The target is a phage ABA sandwich domain-containing protein from Paenibacillaceae.

Target sequence: MNNTWSNLTSFERNLLVGIKVMDFPNNKNFSDDWKNSFTYHHDLGMWNYSTNPRQAYDVIEKLIDEGHVVEIKIHNLKQFFCRIALSTEILSGTSFSEAESFQESICLAALRAKGYVIT

Starting design, a 70-residue minibinder: MKVLIFEIEDPELVKKLYEEIAKQAKEQGLNVTIEFDDGVLKFSSPESLKELFELIIDNFEKLIEILSKQ

Backbone model:
Amino acid sequence: MNNTWSNLTSFERNLLVGIKVMDFPNNKNFSDDWKNSFTYHHDLGMWNYSTNPRQAYDVIEKLIDEGHVVEIKIHNLKQFFCRIALSTEILSGTSFSEAESFQESICLAALRAKGYVIT
Amino acid sequence: MKVLIFEIEDPELVKKLYEEIAKQAKEQGLNVTIEFDDGVLKFSSPESLKELFELIIDNFEKLIEILSKQ
């Protein structure tokens, strides 16, 4: 059980987002077939949600298409916050996810919006 | 309608970001509405916010670089 964001590699972070948020096929053991397909696309520079802010937009768009509202806040030019919820009313009671980049804060907020427990 | 809310604690930075993004979005003919009130940027579009988001990222990175030299 890998519930600590800081302990994940960027590949593991991106795979987690792919499975939990982007509806990629779920393989609890990350079987060779699925992992090889994800690795192939990742090596081509695709599905880099946690390291590429422009690809993190695909996460935002996915959640907005599902009816979510997305809020991003920046403090001190180095602290990024994101919260995502199914309405503005729910959003006001939702805790911000903090990270050192836009794309990481988006990924964390998206995982939490899907009910994934991550610290 | 797709909506993205942006808030930046630095009022001078958010104003500069607003002005440049609004200019570039108009020049590119993007189908977006940009609202700026009390330090909060609200972007909305009936289609996609992808090109706008790329403008936000590009301009934010540029402004951070400029400000870090002060």

Every structure and every outcome below is computed, not measured, so any predicted effect on binding could be mistaken.

## Design 1: Val3Ile/Phe6Ile

Both substitutions fall on the binder's first strand, which pairs with a target strand. In the starting design, Val3 makes only slight contact with the target's Ile64 and Val70, while Phe6 lies against the target's Ile72, Ile74 and Phe102.

The model predicts essentially no change, so the starting design remains the working design. Ile3 now rests on the target's Val69, but Ile6 keeps only a light touch on Ile72. Each new residue is still greasy, which may be why the swap is tolerated despite the smaller side chain at position 6.

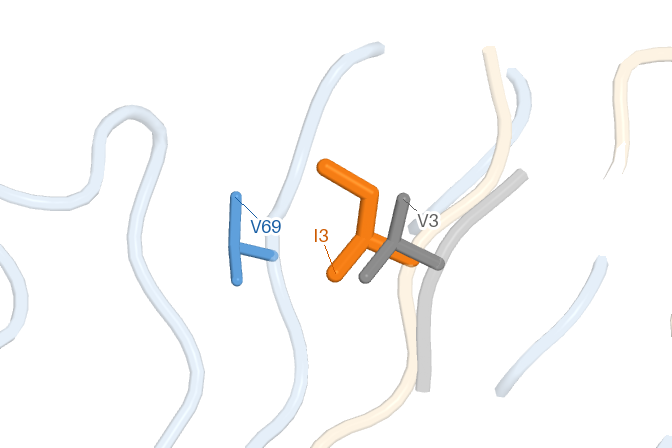
Val3Ile beside the target's Val69, with the old side chain in gray, the new one in orange and the target's residue in blue. Here and below, any dashes link polar atoms that lie close in one sampled model; a bond that most other predictions lack is treated as absent in the text.

## Design 2: Phe6Ile/Phe53Lys

Phe6 is again replaced by Ile, this time together with a change on the second helix. There, Phe53 sits against the target's Tyr57 and Ile60.

This design brings a predicted gain and becomes the working design. Lys53 lies along the target's Arg54 and Tyr57 and forms a salt bridge with Asp58. Nearby, the binder's Glu54 gains a salt bridge with Arg54, though Lys2 loses its own with Asp65. A polar side chain probably suits this charged patch better than an aromatic ring does. Because Phe6Ile made no difference in the earlier pair, position 53 is the likelier source of the gain, but the two are not separated here.

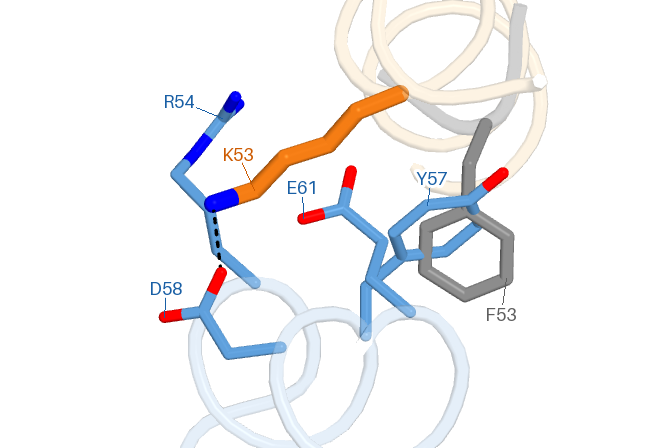
Phe53Lys near the target's Arg54, Tyr57, Asp58 and Glu61, with the old binder laid onto the new pose.

## Design 3: Ile57Met

Ile57, one helical turn after Lys53, touches the target's Arg54, Tyr57 and Phe102. The substitution exchanges one greasy side chain for a longer, unbranched one.

By the model, the new design is more likely to bind, and Met57 joins the working design. It keeps all three contacts and adds the target's Pro53. The extra length of Met plausibly lets it cover more of this greasy surface. As the only change made, it can take the credit.

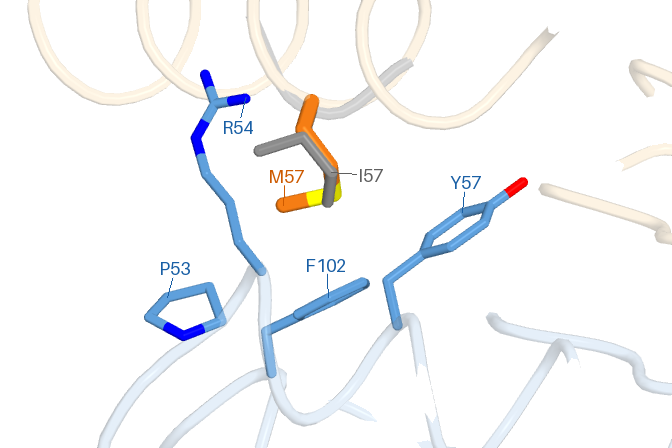
Ile57Met against the target's Pro53, Arg54, Tyr57 and Phe102.

## Design 4: Glu9Lys

Glu9 lies in the loop after the first strand. Its backbone hydrogen-bonds to the backbone of the target's Ile74, and its side chain rests on His75. The substitution reverses its charge.

The prediction hardly moves, and Glu9 stays in the working design. Lys9 keeps both contacts. Since the backbone bond does not depend on the side chain's charge, the indifference is understandable.

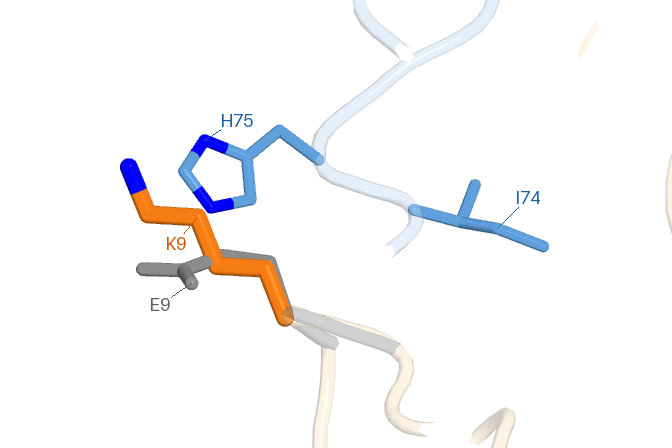
Glu9Lys next to the target's Ile74 and His75.

## Design 5: Lys2Glu/Glu7Tyr/Ile64Val/Ser68Asn

Two changes are on the first strand and two on the second helix. Lys2 sits on the target's Ile64. Glu7 pairs through its backbone with Ile72 and Ile74 and lies along Lys73, close to the like-charged Glu71. Ile64 of the binder covers the target's Leu77, which Ser68 only grazes.

A large predicted loss follows, and none of the four is kept. Glu2 retains only a faint contact with Val69, and Asn68 has no lasting one. Tyr7 and Val64 hold their predecessors' main contacts. One possible factor is Glu2, which brings negative charge to a neighborhood containing the target's Asp65, but the four effects cannot be told apart.

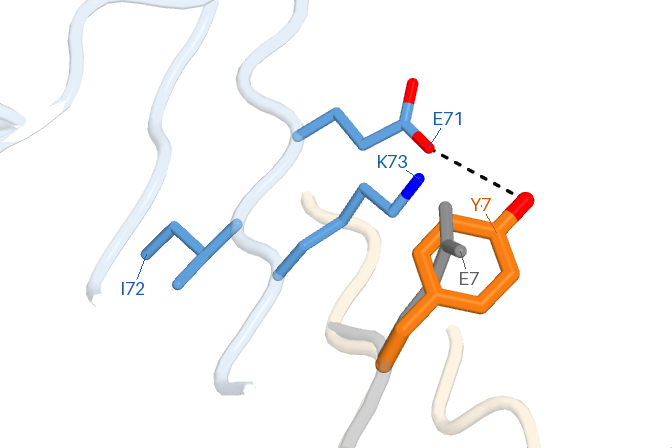
Glu7Tyr beside the target's Glu71, Ile72 and Lys73.

## Design 6: Glu54Asp

On the second helix, Glu54 forms a salt bridge with the target's Arg54. Asp carries the same charge on a shorter side chain.

The two versions are predicted to bind about equally well, so the working design keeps Glu54. Asp54 still makes the salt bridge, which suggests that the negative charge matters more here than the exact length.

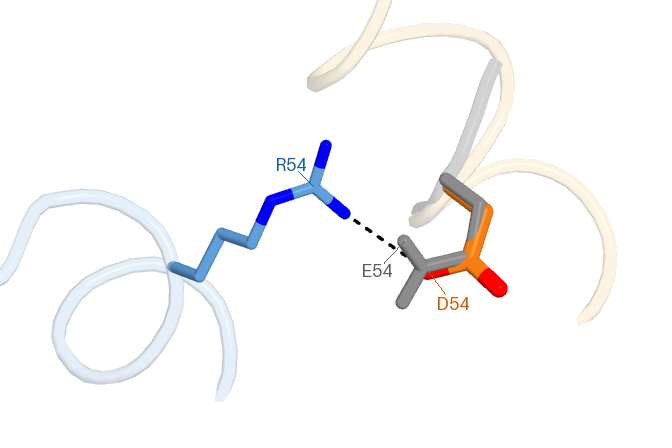
Glu54Asp facing the target's Arg54.

## Design 7: Ile21Ser

Ile21 is on the binder's first helix and has no lasting contact with the target. Ser is smaller and polar.

No meaningful difference is predicted, and Ile21 remains. Ser21 does not touch the target either. Elsewhere, the binder's Phe60 and Ile64 both pick up contact with the target's Phe80, yet this brings no visible benefit. A residue away from the interface has little direct influence on it.

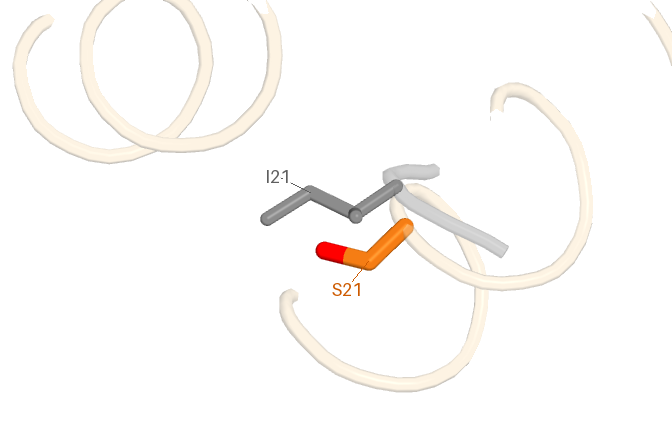
Ile21Ser, with no target residue close enough to be drawn.

## Design 8: Lys53Arg

Lys53 touches the target's Arg54 and Tyr57 and pairs with Asp58. Arg keeps the positive charge on a bulkier side chain.

The model sees the pair as equivalent, and Lys53 stays. Arg53 forms salt bridges with both Asp58 and Glu61, hydrogen-bonds to the backbone of the target's Arg54, and still rests on Tyr57. These added polar contacts bring no predicted improvement; perhaps Lys already meets the need for a polar residue here.

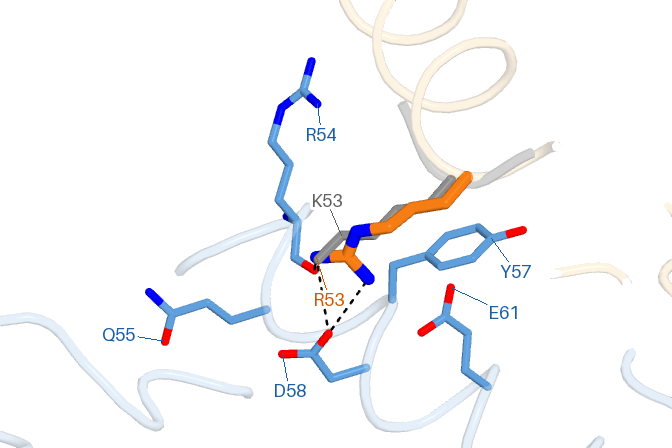
Lys53Arg among the target's Arg54, Gln55, Tyr57, Asp58 and Glu61.

## Design 9: Glu9Phe/Phe60Asp/Glu61Asp/Ile64Asp

One change is in the loop and three are on the second helix. Glu9 bonds through its backbone to the target's Ile74 and touches His75. Phe60 lies on Ile74 and Phe102, Glu61 pairs with Arg54, and Ile64 covers Leu77.

This design is far less likely to bind, by the model, and the working design is unchanged. The predicted complex is too uncertain for its new contacts to be read. A reasonable inference is that Asp at positions 60 and 64 puts charge where greasy side chains had met greasy target residues, though no single change can be blamed.

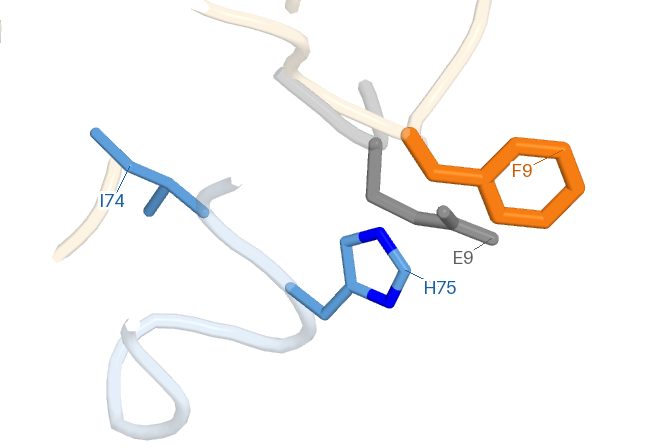
Glu9Phe near the target's Ile74 and His75.

## Design 10: Glu9Lys/Val40Lys/Glu61Asp/Leu67Met

Glu9 and Glu61 have the contacts just described. Val40, on the binder's third strand, has no lasting contact with the target, and Leu67, near the end of the second helix, sits on the target's Leu77.

The result is a predicted gain, and all four substitutions enter the working design. Lys40 forms a salt bridge with the target's Glu71, although it also lies near the like-charged Arg83. Met67 reaches Ile74 and Asn76 as well as Leu77. Lys9 and Asp61 keep the old contacts. The new contacts at 40 and 67 make those positions the likelier contributors, but the set does not isolate either.

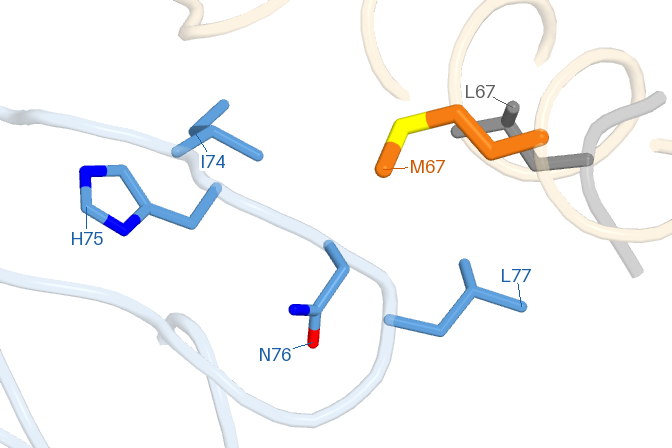
Leu67Met with the target's Ile74, His75, Asn76 and Leu77.

## Design 11: Ile8Gln/Leu52Lys/Glu54Arg/Met67Arg

Ile8, on the first strand, rests on the target's Ile74. On the second helix, Leu52 brushes Tyr57, Glu54 pairs with Arg54, and Met67 covers Ile74, Asn76 and Leu77.

The model predicts a large loss, so all four are dropped. Gln8 still meets Ile74, but Lys52 and Arg54 of the binder have no lasting target contact, and Arg67 only skims Leu77. At position 54, a salt bridge has been replaced by two like charges, a likely but unproven part of the loss.

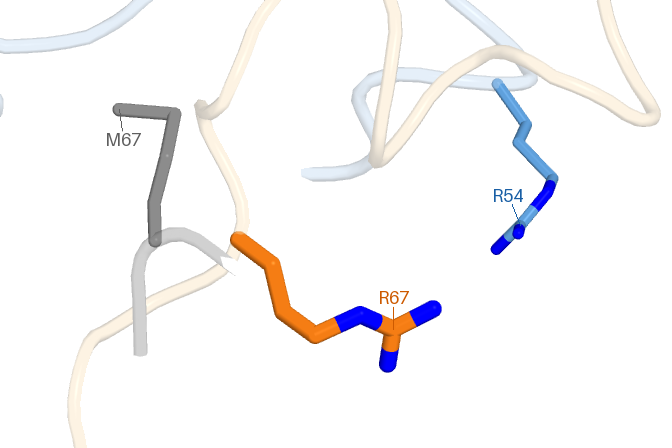
Met67Arg with the target's Arg54 drawn and the old binder laid onto the new pose.

## Design 12: Lys9Glu

Lys9 holds the target's Ile74 through a backbone bond and rests on His75. This substitution restores the starting residue.

The outlook is level, and Lys9 stays. Glu9 makes the same contacts. With the charge now switched in both directions to no effect, Lys9 is unlikely to account for much of the earlier gain.

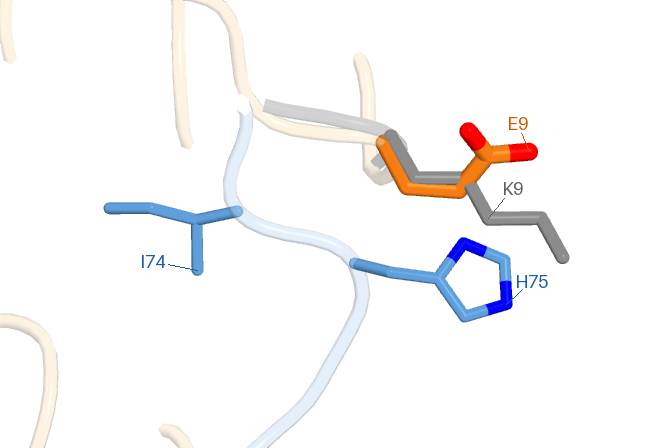
Lys9Glu next to the target's Ile74 and His75.

## Design 13: Met67Tyr

Met67 spans the target's Ile74, Asn76 and Leu77. Tyr replaces this flexible chain with a rigid aromatic ring.

This is a predicted loss, and Met67 is retained. Tyr67 touches only Leu77, and the binder's Ile64 loses its contact with Phe80. The stiffer side chain probably fits this surface less well.

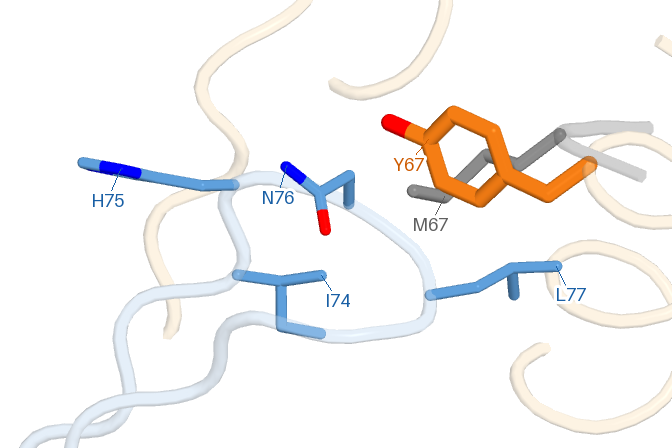
Met67Tyr by the target's Ile74, His75, Asn76 and Leu77.

## Design 14: Val3Leu

Val3 rests on the target's Val69 and bonds, backbone to backbone, with Val70. Leu is slightly larger and equally greasy.

Neither version is favored, so Val3 remains. Leu3 repeats both contacts, in keeping with a position that accepts greasy side chains of slightly different size.

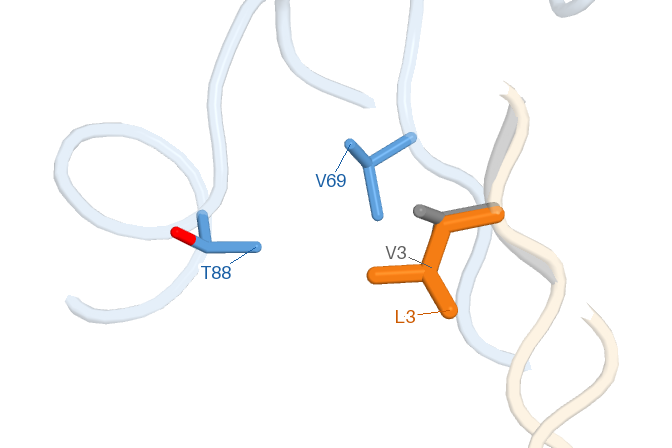
Val3Leu near the target's Val69 and Thr88.

## Design 15: Ile5Ser/Ile6Gln/Lys9Trp/Lys53His

Ile5 pairs through its backbone with the target's Val70 and Ile72 and lies on Glu71, while Ile6 lightly touches Ile72. Lys9 contacts Ile74 and His75. Lys53 meets Arg54, Tyr57 and Glu61 and pairs with Asp58.

A large predicted loss results, and the working design stands. The model settles on no trustworthy arrangement, so the contacts cannot explain the loss. Making two neighboring strand residues polar may contribute, but the changes are not separable.

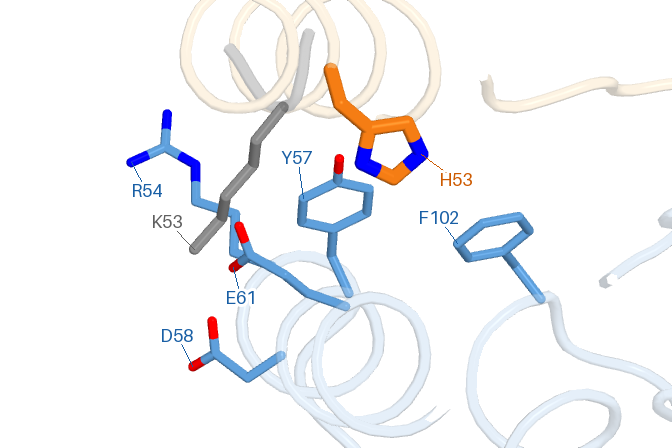
Lys53His around the target's Arg54, Tyr57, Asp58, Glu61 and Phe102.

## Design 16: Glu7Asp/Phe60Leu

Glu7 pairs through its backbone with the target's Ile72 and Ile74, lies on Lys73 and sits near Glu71. Phe60 covers Ile74, Phe80 and Phe102.

The predicted binding is about the same, and neither change is adopted. Asp7 keeps every contact. Leu60 keeps only Phe102, and the binder's Ile8 and Ile64 lose contacts too. The contacts alone would suggest a cost, so they do not explain this result.

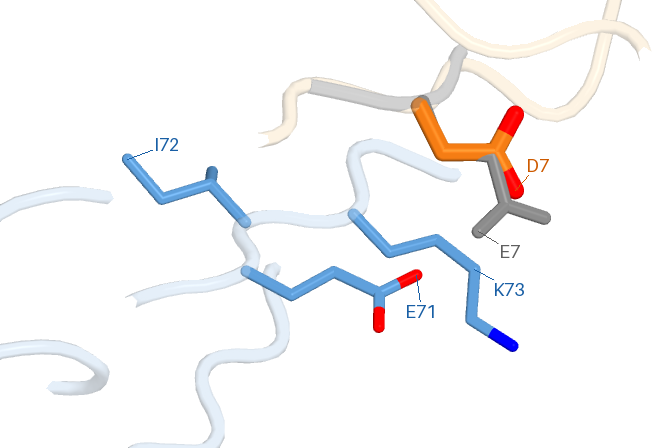
Glu7Asp beside the target's Glu71, Ile72 and Lys73.

## Design 17: Lys53Ser/Ile56Val

Lys53 touches the target's Arg54, Tyr57 and Glu61 and pairs with Asp58. Its helix neighbor Ile56 rests on Tyr57. Both replacements are smaller.

Again the model finds little to choose between them, and the working design holds. Ser53 keeps Tyr57 and hydrogen-bonds to Glu61, and Val56 still meets Tyr57. Met57 gains a backbone hydrogen bond to the target's Arg54, while the binder's Glu54 loses its salt bridge there. Small and polar thus appears acceptable at 53, at least alongside Val56.

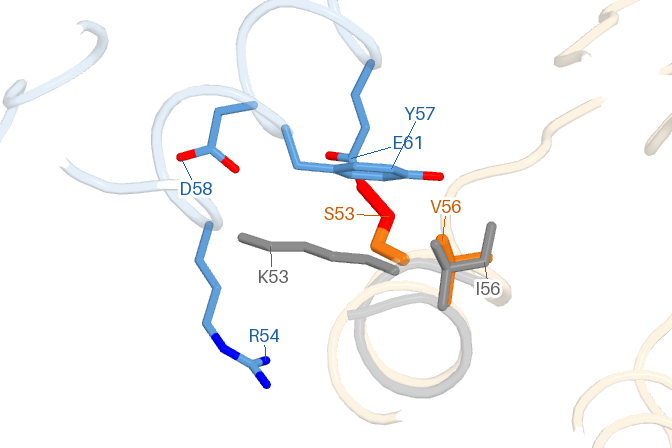
Lys53Ser and Ile56Val near the target's Arg54, Tyr57, Asp58 and Glu61.

## What this target wants from a binder

The best design overall is the one reached at Design 10. It carries Phe6Ile, Phe53Lys, Ile57Met, Glu9Lys, Val40Lys, Glu61Asp and Leu67Met, and shows a large predicted gain over the start.

Final design: MKVLIIEIKDPELVKKLYEEIAKQAKEQGLNVTIEFDDGKLKFSSPESLKELKELIMDNFDKLIEIMSKQ

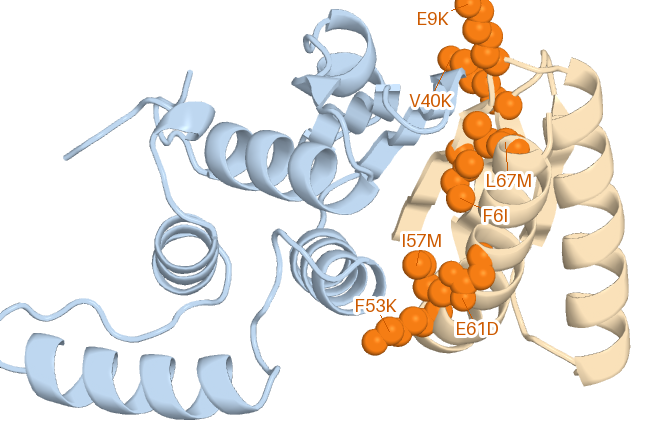
The whole final complex, with the target in pale blue, the binder in pale orange and the side chains that differ from the start as orange spheres.

The predictions favor a binder that uses two surfaces. Its first strand pairs, backbone to backbone, with the target's Val70, Ile72 and Ile74. Position 3 there accepts Val, Ile or Leu, and the neighboring loop position 9 takes Glu or Lys equally.

The second helix supplies most of the side-chain contacts. Position 57 favors long, greasy Met against the target's Pro53, Tyr57 and Phe102. Position 67 favors Met over Tyr. Position 60 suits a greasy residue: Phe makes the broader contact, though Leu was tolerated alongside Glu7Asp.

Around the target's Arg54 and Asp58, polar and charged residues fit. Position 53 accepts Lys or Arg, and Ser when paired with Val56. Acidic residues at 54 and 61 can pair with Arg54, and at 54 Glu and Asp do equally well. Lys40, facing Glu71, is promising but was never tested alone.

The predictions advise caution with acidic residues at 60 and 64, positive charge at 54 and 67, negative charge at 2, and polar residues at 5 and 6 together. Each of these appeared only in a group that lost heavily, so they are warnings rather than settled rules.